# Mutating a nanobody against a VapC ribonuclease

The target is a VapC toxin family PIN domain ribonuclease from Burkholderiales.

Target sequence: MVADSGPLLALFNSADHWHLRVLGWLQANAQATLLTTWPVLTEVCALLTRRVGNAAALDFLRWGQRGGFTLDAPTPQALPDALAQVLQISERFHDLPFDLADASVAQAAARLGLRHGWALRHVLRDGWLS

Starting nanobody, numbered sequentially along the chain: QVQLQESGGGLVQAGDSLRLSCTTSGSSFGLMRMGWFRQAPGEEREFGASINLYLRTNYADSVKGRFTISRDNAKNTVYLQMNSLKAEDTAVYYCAAGFDLSSTLESEYDYWGQGTQVTVSS

The two are predicted to dock like this:
């Protein structure tokens, strides 16, 4: 399952309206493998630092280092194609609040054939990227 | 920034029960693996028990069946229920927190409390 920034932010901010719901989902889905992207990491760390404090961003990274999520990292040979796909997706949605983190999740999901993403509005599993 | 505070230690008689508590500051408690370690005078700190975010537990053989670890995510608190206490259980008990799913190694815990003394007299 590819995780975007929303659920990851909610996990590491106990004041987030979604915190307990996202945590409860994670606890109920122990077998789920969370995959995310470097742009998502950058966004989550920046927002956690601003909203909670640097300690929360470091805890997020520790969680990932210890297996909380895995990173989608293209090989050097695949990087030009991955970048081209991110650009193509970003151009397709240029009129929307659709940033690099969103594009990276969409690219990873398409490349891996994943139909469902983990987003705040998908706690009930309505579909990926919706 | 995460801070751990133990409570509930004291002096008891062999065969008695005690319940230790550890409260956690910060926003990451629900994701953490919480653990209890202990250190008797002149000995190295040893693993006692742990509970992860999925509520899966591990116990050292020396306490299995007598100690029970549990957590309350709403109160950011982990508990150690210690039953049938023995003189050998006399130690400083430390609360610890980390993000590994199943580790008994103290090097894999990122945050530590100051400890609480448990003394079991015969």

All structures and binding outcomes here are computational estimates, and none has been measured.

## Step 1: Y111D

The starting nanobody is the first incumbent, the design to beat. Its Tyr111, in CDR3, hydrogen-bonds to target Asp59 and Arg62 and rests against Asp59. True or false: Y111D is predicted to favor binding.

False; it is predicted to disfavor binding and is dropped. Asp111 keeps no lasting target contact, probably because it is too short and shares the negative charge of Asp59.

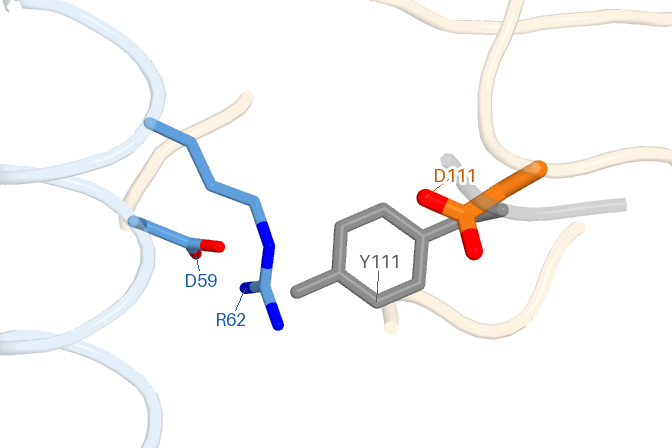
Y111D beside target Asp59 and Arg62, with the old side chain gray, the new one orange and target residues blue. Dashes in these pictures mark polar contacts in a single prediction; the text counts only contacts that most of the models share.

## Step 2: L31Y

Binder Leu31, in CDR1, sits against target Leu11, Phe12, Leu23 and Trp63. Would L31Y hurt how the nanobody is expected to stick?

Yes, it is predicted to hurt, so leucine stays. The mutant cannot be placed reliably on the target, leaving its contacts unknown. A large ring with a polar tip may fit this hydrophobic patch poorly.

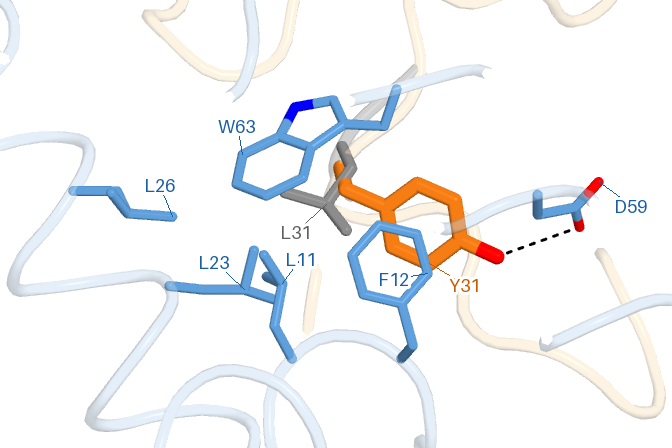
L31Y with target Leu11, Phe12, Leu23 and Trp63.

## Step 3: Y54G

Binder Tyr54, in CDR2, lies against target Gln27 and Ala30. Does Y54G leave the target bound more firmly in the prediction?

No, less firmly, as modelled, and the incumbent stands. No trustworthy bound arrangement emerges. Glycine removes the ring's packing surface and may also loosen the loop.

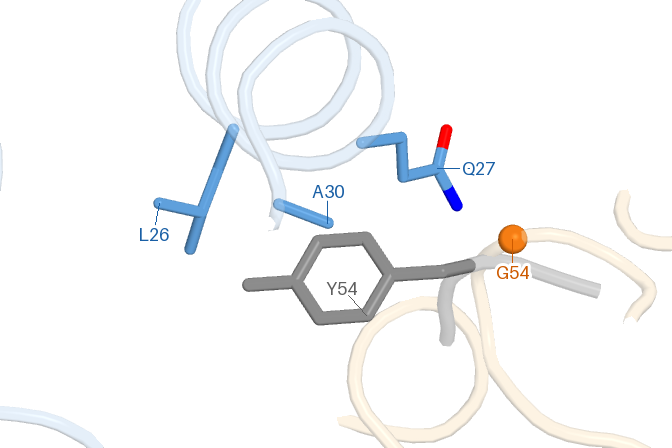
Y54G with target Leu26, Gln27 and Ala30.

## Step 4: F99N and D100N

In the binder's CDR3, Phe99 contacts target Asp59, Arg62, Trp63 and Arg66, while Asp100 leans on Arg66 and forms a salt bridge with it. True or false: F99N with D100N should favor binding.

False; predicted binding is far worse, and both mutations are discarded. The bound structure is uncertain. Losing an aromatic ring and a negative charge plausibly weakens the hold on this target helix, but the step cannot separate the two effects.

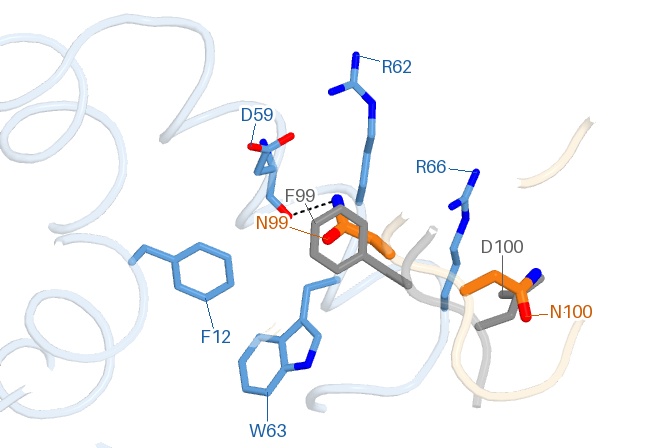
F99N and D100N with target Asp59, Arg62, Trp63 and Arg66.

## Step 5: F99K

Binder Phe99 lies against target Asp59, Arg62, Trp63 and Arg66. Would F99K alone be expected to hurt binding?

Yes, it is predicted to hurt badly, so phenylalanine remains. Lysine's contacts cannot be assigned with confidence. It lacks a flat aromatic face, and the nearby target arginines may repel it.

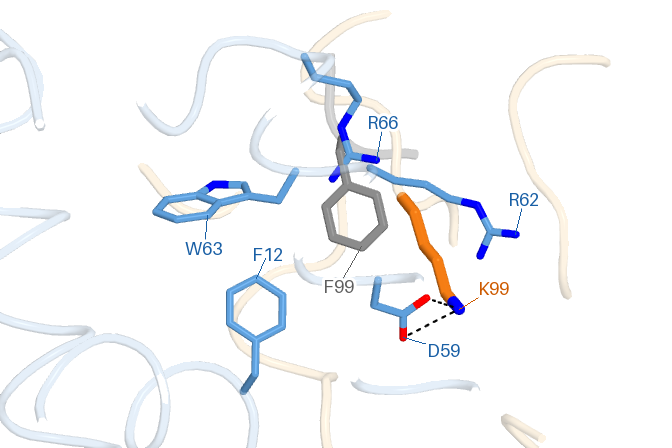
F99K with target Asp59, Arg62, Trp63 and Arg66.

## Step 6: L53Y and Y111H

Binder Leu53, in CDR2, touches target Leu26 and makes a backbone hydrogen bond to Gln27. Binder Tyr111 hydrogen-bonds to target Asp59 and Arg62. Do L53Y and Y111H together give a firmer predicted hold?

No, the computed hold is weaker, and neither is kept. Tyr53 retains the backbone bond and adds a hydrogen bond to target Trp63, but leaves Leu26. His111 bonds only to Asp59, and binder Asp100 loses its packing and salt bridge with target Arg66. These losses may outweigh the new bond, though neither mutation can be blamed individually.

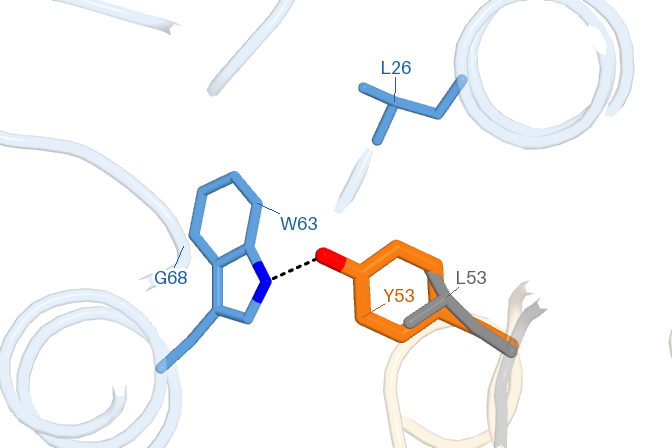
L53Y with target Leu26, Trp63 and Gly68.

## Step 7: L31I

Binder Leu31 nestles among target Leu11, Phe12, Leu23 and Trp63. True or false: relative to the incumbent, L31I is predicted to favor binding.

True. Predicted binding improves, and this design becomes the incumbent. Ile31 still meets Leu11, Phe12 and Trp63 but no longer Leu23, so added contacts do not explain the gain. A hydrophobic side chain that branches nearer the backbone may fit more comfortably.

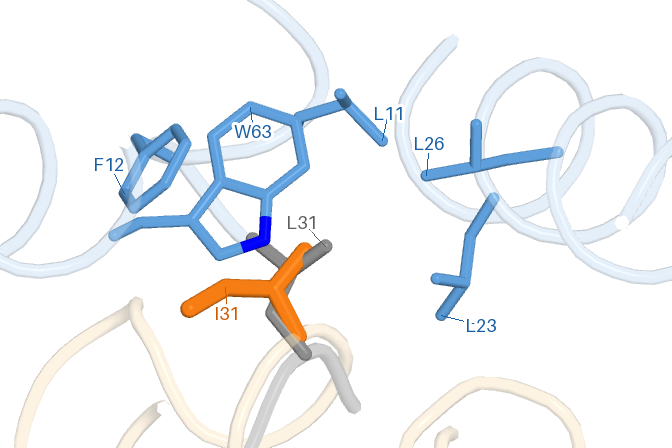
L31I with target Leu11, Phe12, Leu23 and Trp63.

## Step 8: G30L

Binder Gly30, in CDR1, only grazes target Leu23. Would G30L hurt the modelled binding?

Yes, it is expected to hurt, and glycine stays. Yet Leu30 rests against target His19 and Leu23, and binder Glu108 gains a backbone hydrogen bond and a salt bridge to target Arg66. These contacts do not account for the decline; perhaps the bulky leucine strains the loop.

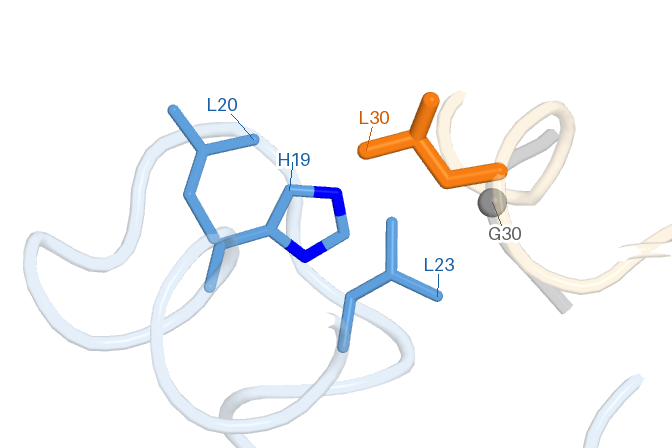
G30L with target His19, Leu20 and Leu23.

## Step 9: I31L and L55G

Binder Ile31 contacts target Leu11, Phe12 and Trp63, while Leu55, in CDR2, brushes target Gln27. Should I31L with L55G leave the target bound more firmly?

No, less firmly by prediction, so the incumbent keeps Ile31 and Leu55. Leu31 touches target Leu11, Phe12 and Leu23, and Gly55 has no persistent partner. Packing also disappears between binder Ser28 and target Asp59, and between binder Leu53 and Tyr54 and target Leu26. Reversing step 7 probably contributes, while glycine's share is unknown.

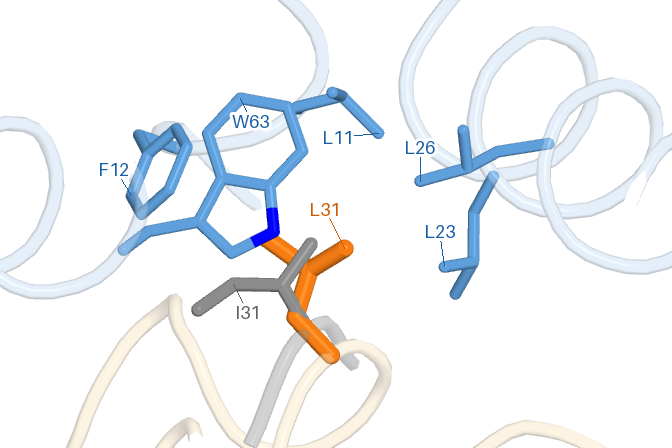
I31L with target Leu11, Phe12, Leu23 and Trp63.

## Step 10: D110K

Binder Asp110, in CDR3, forms a salt bridge with target Arg66. True or false: D110K is expected to favor binding.

False; predicted binding is about the same, and the incumbent stays. Lys110 lies against target Arg62 despite their like charges. Binder Asp100 also loses its salt bridge to Arg66, but binder Glu108 gains one, which may compensate.

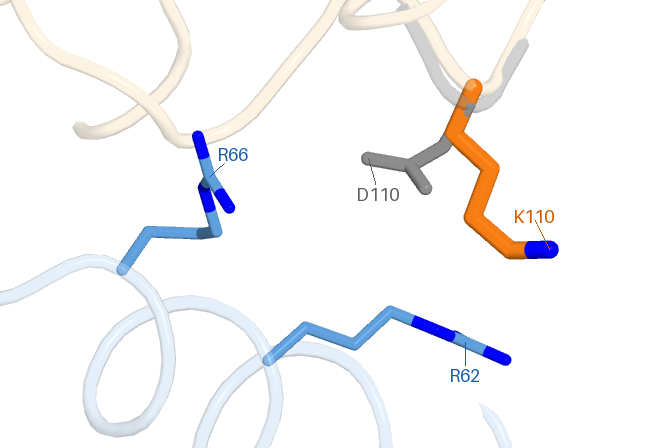
D110K with target Arg62 and Arg66.

## Step 11: D110E

The incumbent's Asp110 still pairs with target Arg66. Would D110E hurt how the binder is predicted to stick?

No, the prediction shows no real effect, and aspartate is retained. Glu110 keeps the salt bridge and touches target Arg62, while binder Glu108 also pairs with Arg66. Together with step 10, this suggests a tolerant position, perhaps because salt bridges open to water often contribute little.

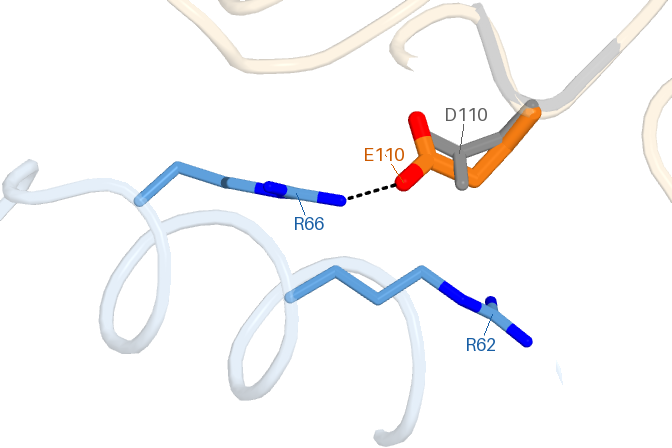
D110E with target Arg62 and Arg66.

## Step 12: Y111E

Binder Tyr111 rests on target Asp59 and hydrogen-bonds to both it and Arg62. Does Y111E make the modelled grip firmer?

No, the predicted grip weakens, and tyrosine stays. Glu111 finds no stable target contact. Binder Ser27 slips off target Asn13 and Ser14, although binder Leu55 settles against target Gln27. As with aspartate, an acid seems unable to replace tyrosine's ring and hydroxyl beside Asp59.

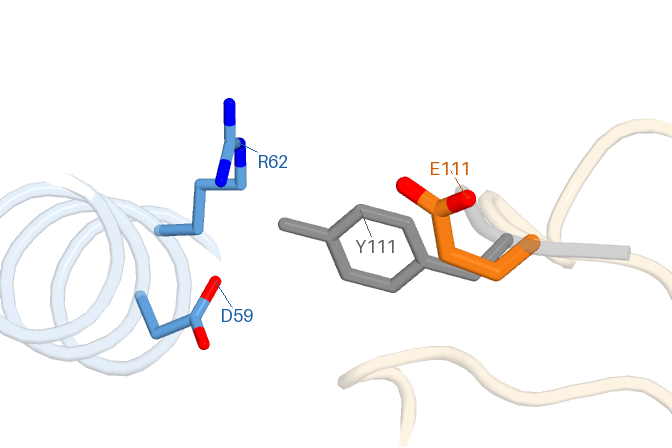
Y111E with target Asp59 and Arg62.

## Step 13: R33L

Binder Arg33, in CDR1, has no consistent contact with the target. True or false: R33L should favor binding.

True. Computed binding improves, and R33L joins I31 as part of the new incumbent. Leu33 makes no consistent target contact either, so the contacts offer no explanation. Removing a long, charged side chain might help the binding loops settle.

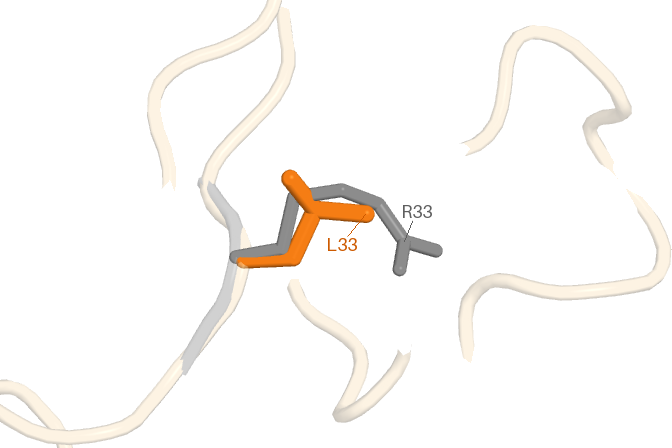
R33L, with no target residue near enough to be drawn.

## Step 14: G30S and I31V

In this incumbent, Gly30 skims target Leu23, and Ile31 contacts target Phe12 and Trp63. Are G30S and I31V together expected to hold the target more firmly?

Yes, more firmly in the prediction, and both are carried forward. Ser30 hydrogen-bonds to target His19 and rests against Leu23, while Val31 meets target Leu11 and Phe12. Binder Ser27 loses its packing with target Asn13 and Ser14. A small polar residue beside a compact branched one may suit this surface, but neither mutation can take the credit alone.

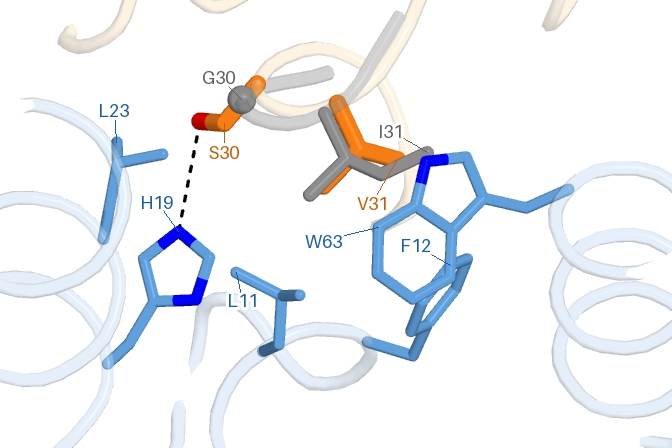
G30S and I31V with target Leu11, Phe12, His19, Leu23 and Trp63.

## Step 15: F99Y

Binder Phe99 still sits against target Asp59, Arg62, Trp63 and Arg66. Would F99Y hurt predicted binding?

Yes, it is predicted to hurt greatly, and the incumbent stands. Tyr99 keeps those neighbors and adds a hydrogen bond to Asp59, while binder Val31 and Leu55 gain packing with target Trp63 and Gln27, respectively. However, binder Tyr111 loses its hydrogen bond to Asp59, binder Ser27 loses its bond to the backbone of target Phe12, and binder Tyr54 leaves Gln27. The added hydroxyl may compete for Asp59 and nudge the loops out of place.

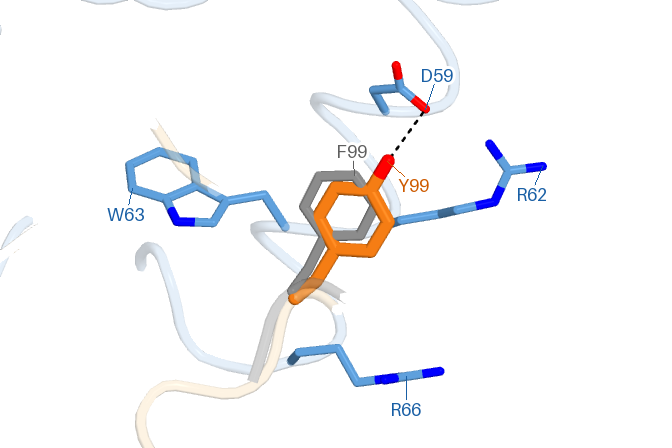
F99Y with target Asp59, Arg62, Trp63 and Arg66.

## What this target wants from a binder

The best design comes from step 14. It differs from the start by G30S, L31V and R33L, its predicted binding is far better, and its interface is modelled with confidence.

Final sequence: QVQLQESGGGLVQAGDSLRLSCTTSGSSFSVMLMGWFRQAPGEEREFGASINLYLRTNYADSVKGRFTISRDNAKNTVYLQMNSLKAEDTAVYYCAAGFDLSSTLESEYDYWGQGTQVTVSS

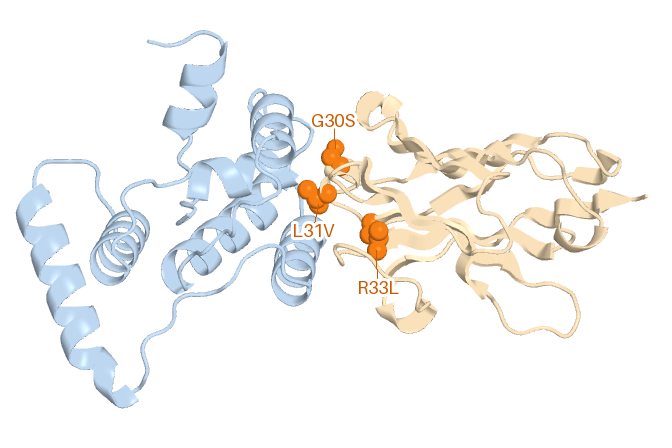
The whole final complex, with the target pale blue, the binder pale orange and the side chains that differ from the start as orange spheres.

Against the target helix bearing Asp59, Arg62, Trp63 and Arg66, the predictions favor phenylalanine at binder position 99 and tyrosine at 111. Avoid lysine or even tyrosine at 99, and acids at 111. Binder Asp100 and Asp110 pair with Arg66, though position 110 also tolerates glutamate or lysine.

In CDR1, the predictions favor a hydrophobic residue branched near the backbone at 31, facing target Leu11 and Phe12: isoleucine, or valine together with a serine at 30 that reaches target Hi​s19. Avoid the bulk of tyrosine at 31 or leucine at 30. Leucine is preferred to arginine at 33, apparently for indirect reasons.

In CDR2, the predictions favor keeping the ring of Tyr54 against target Leu26, Gln27 and Ala30, next to the backbone hydrogen bond from binder Leu53 to Gln27. Avoid stripping position 54 down to glycine.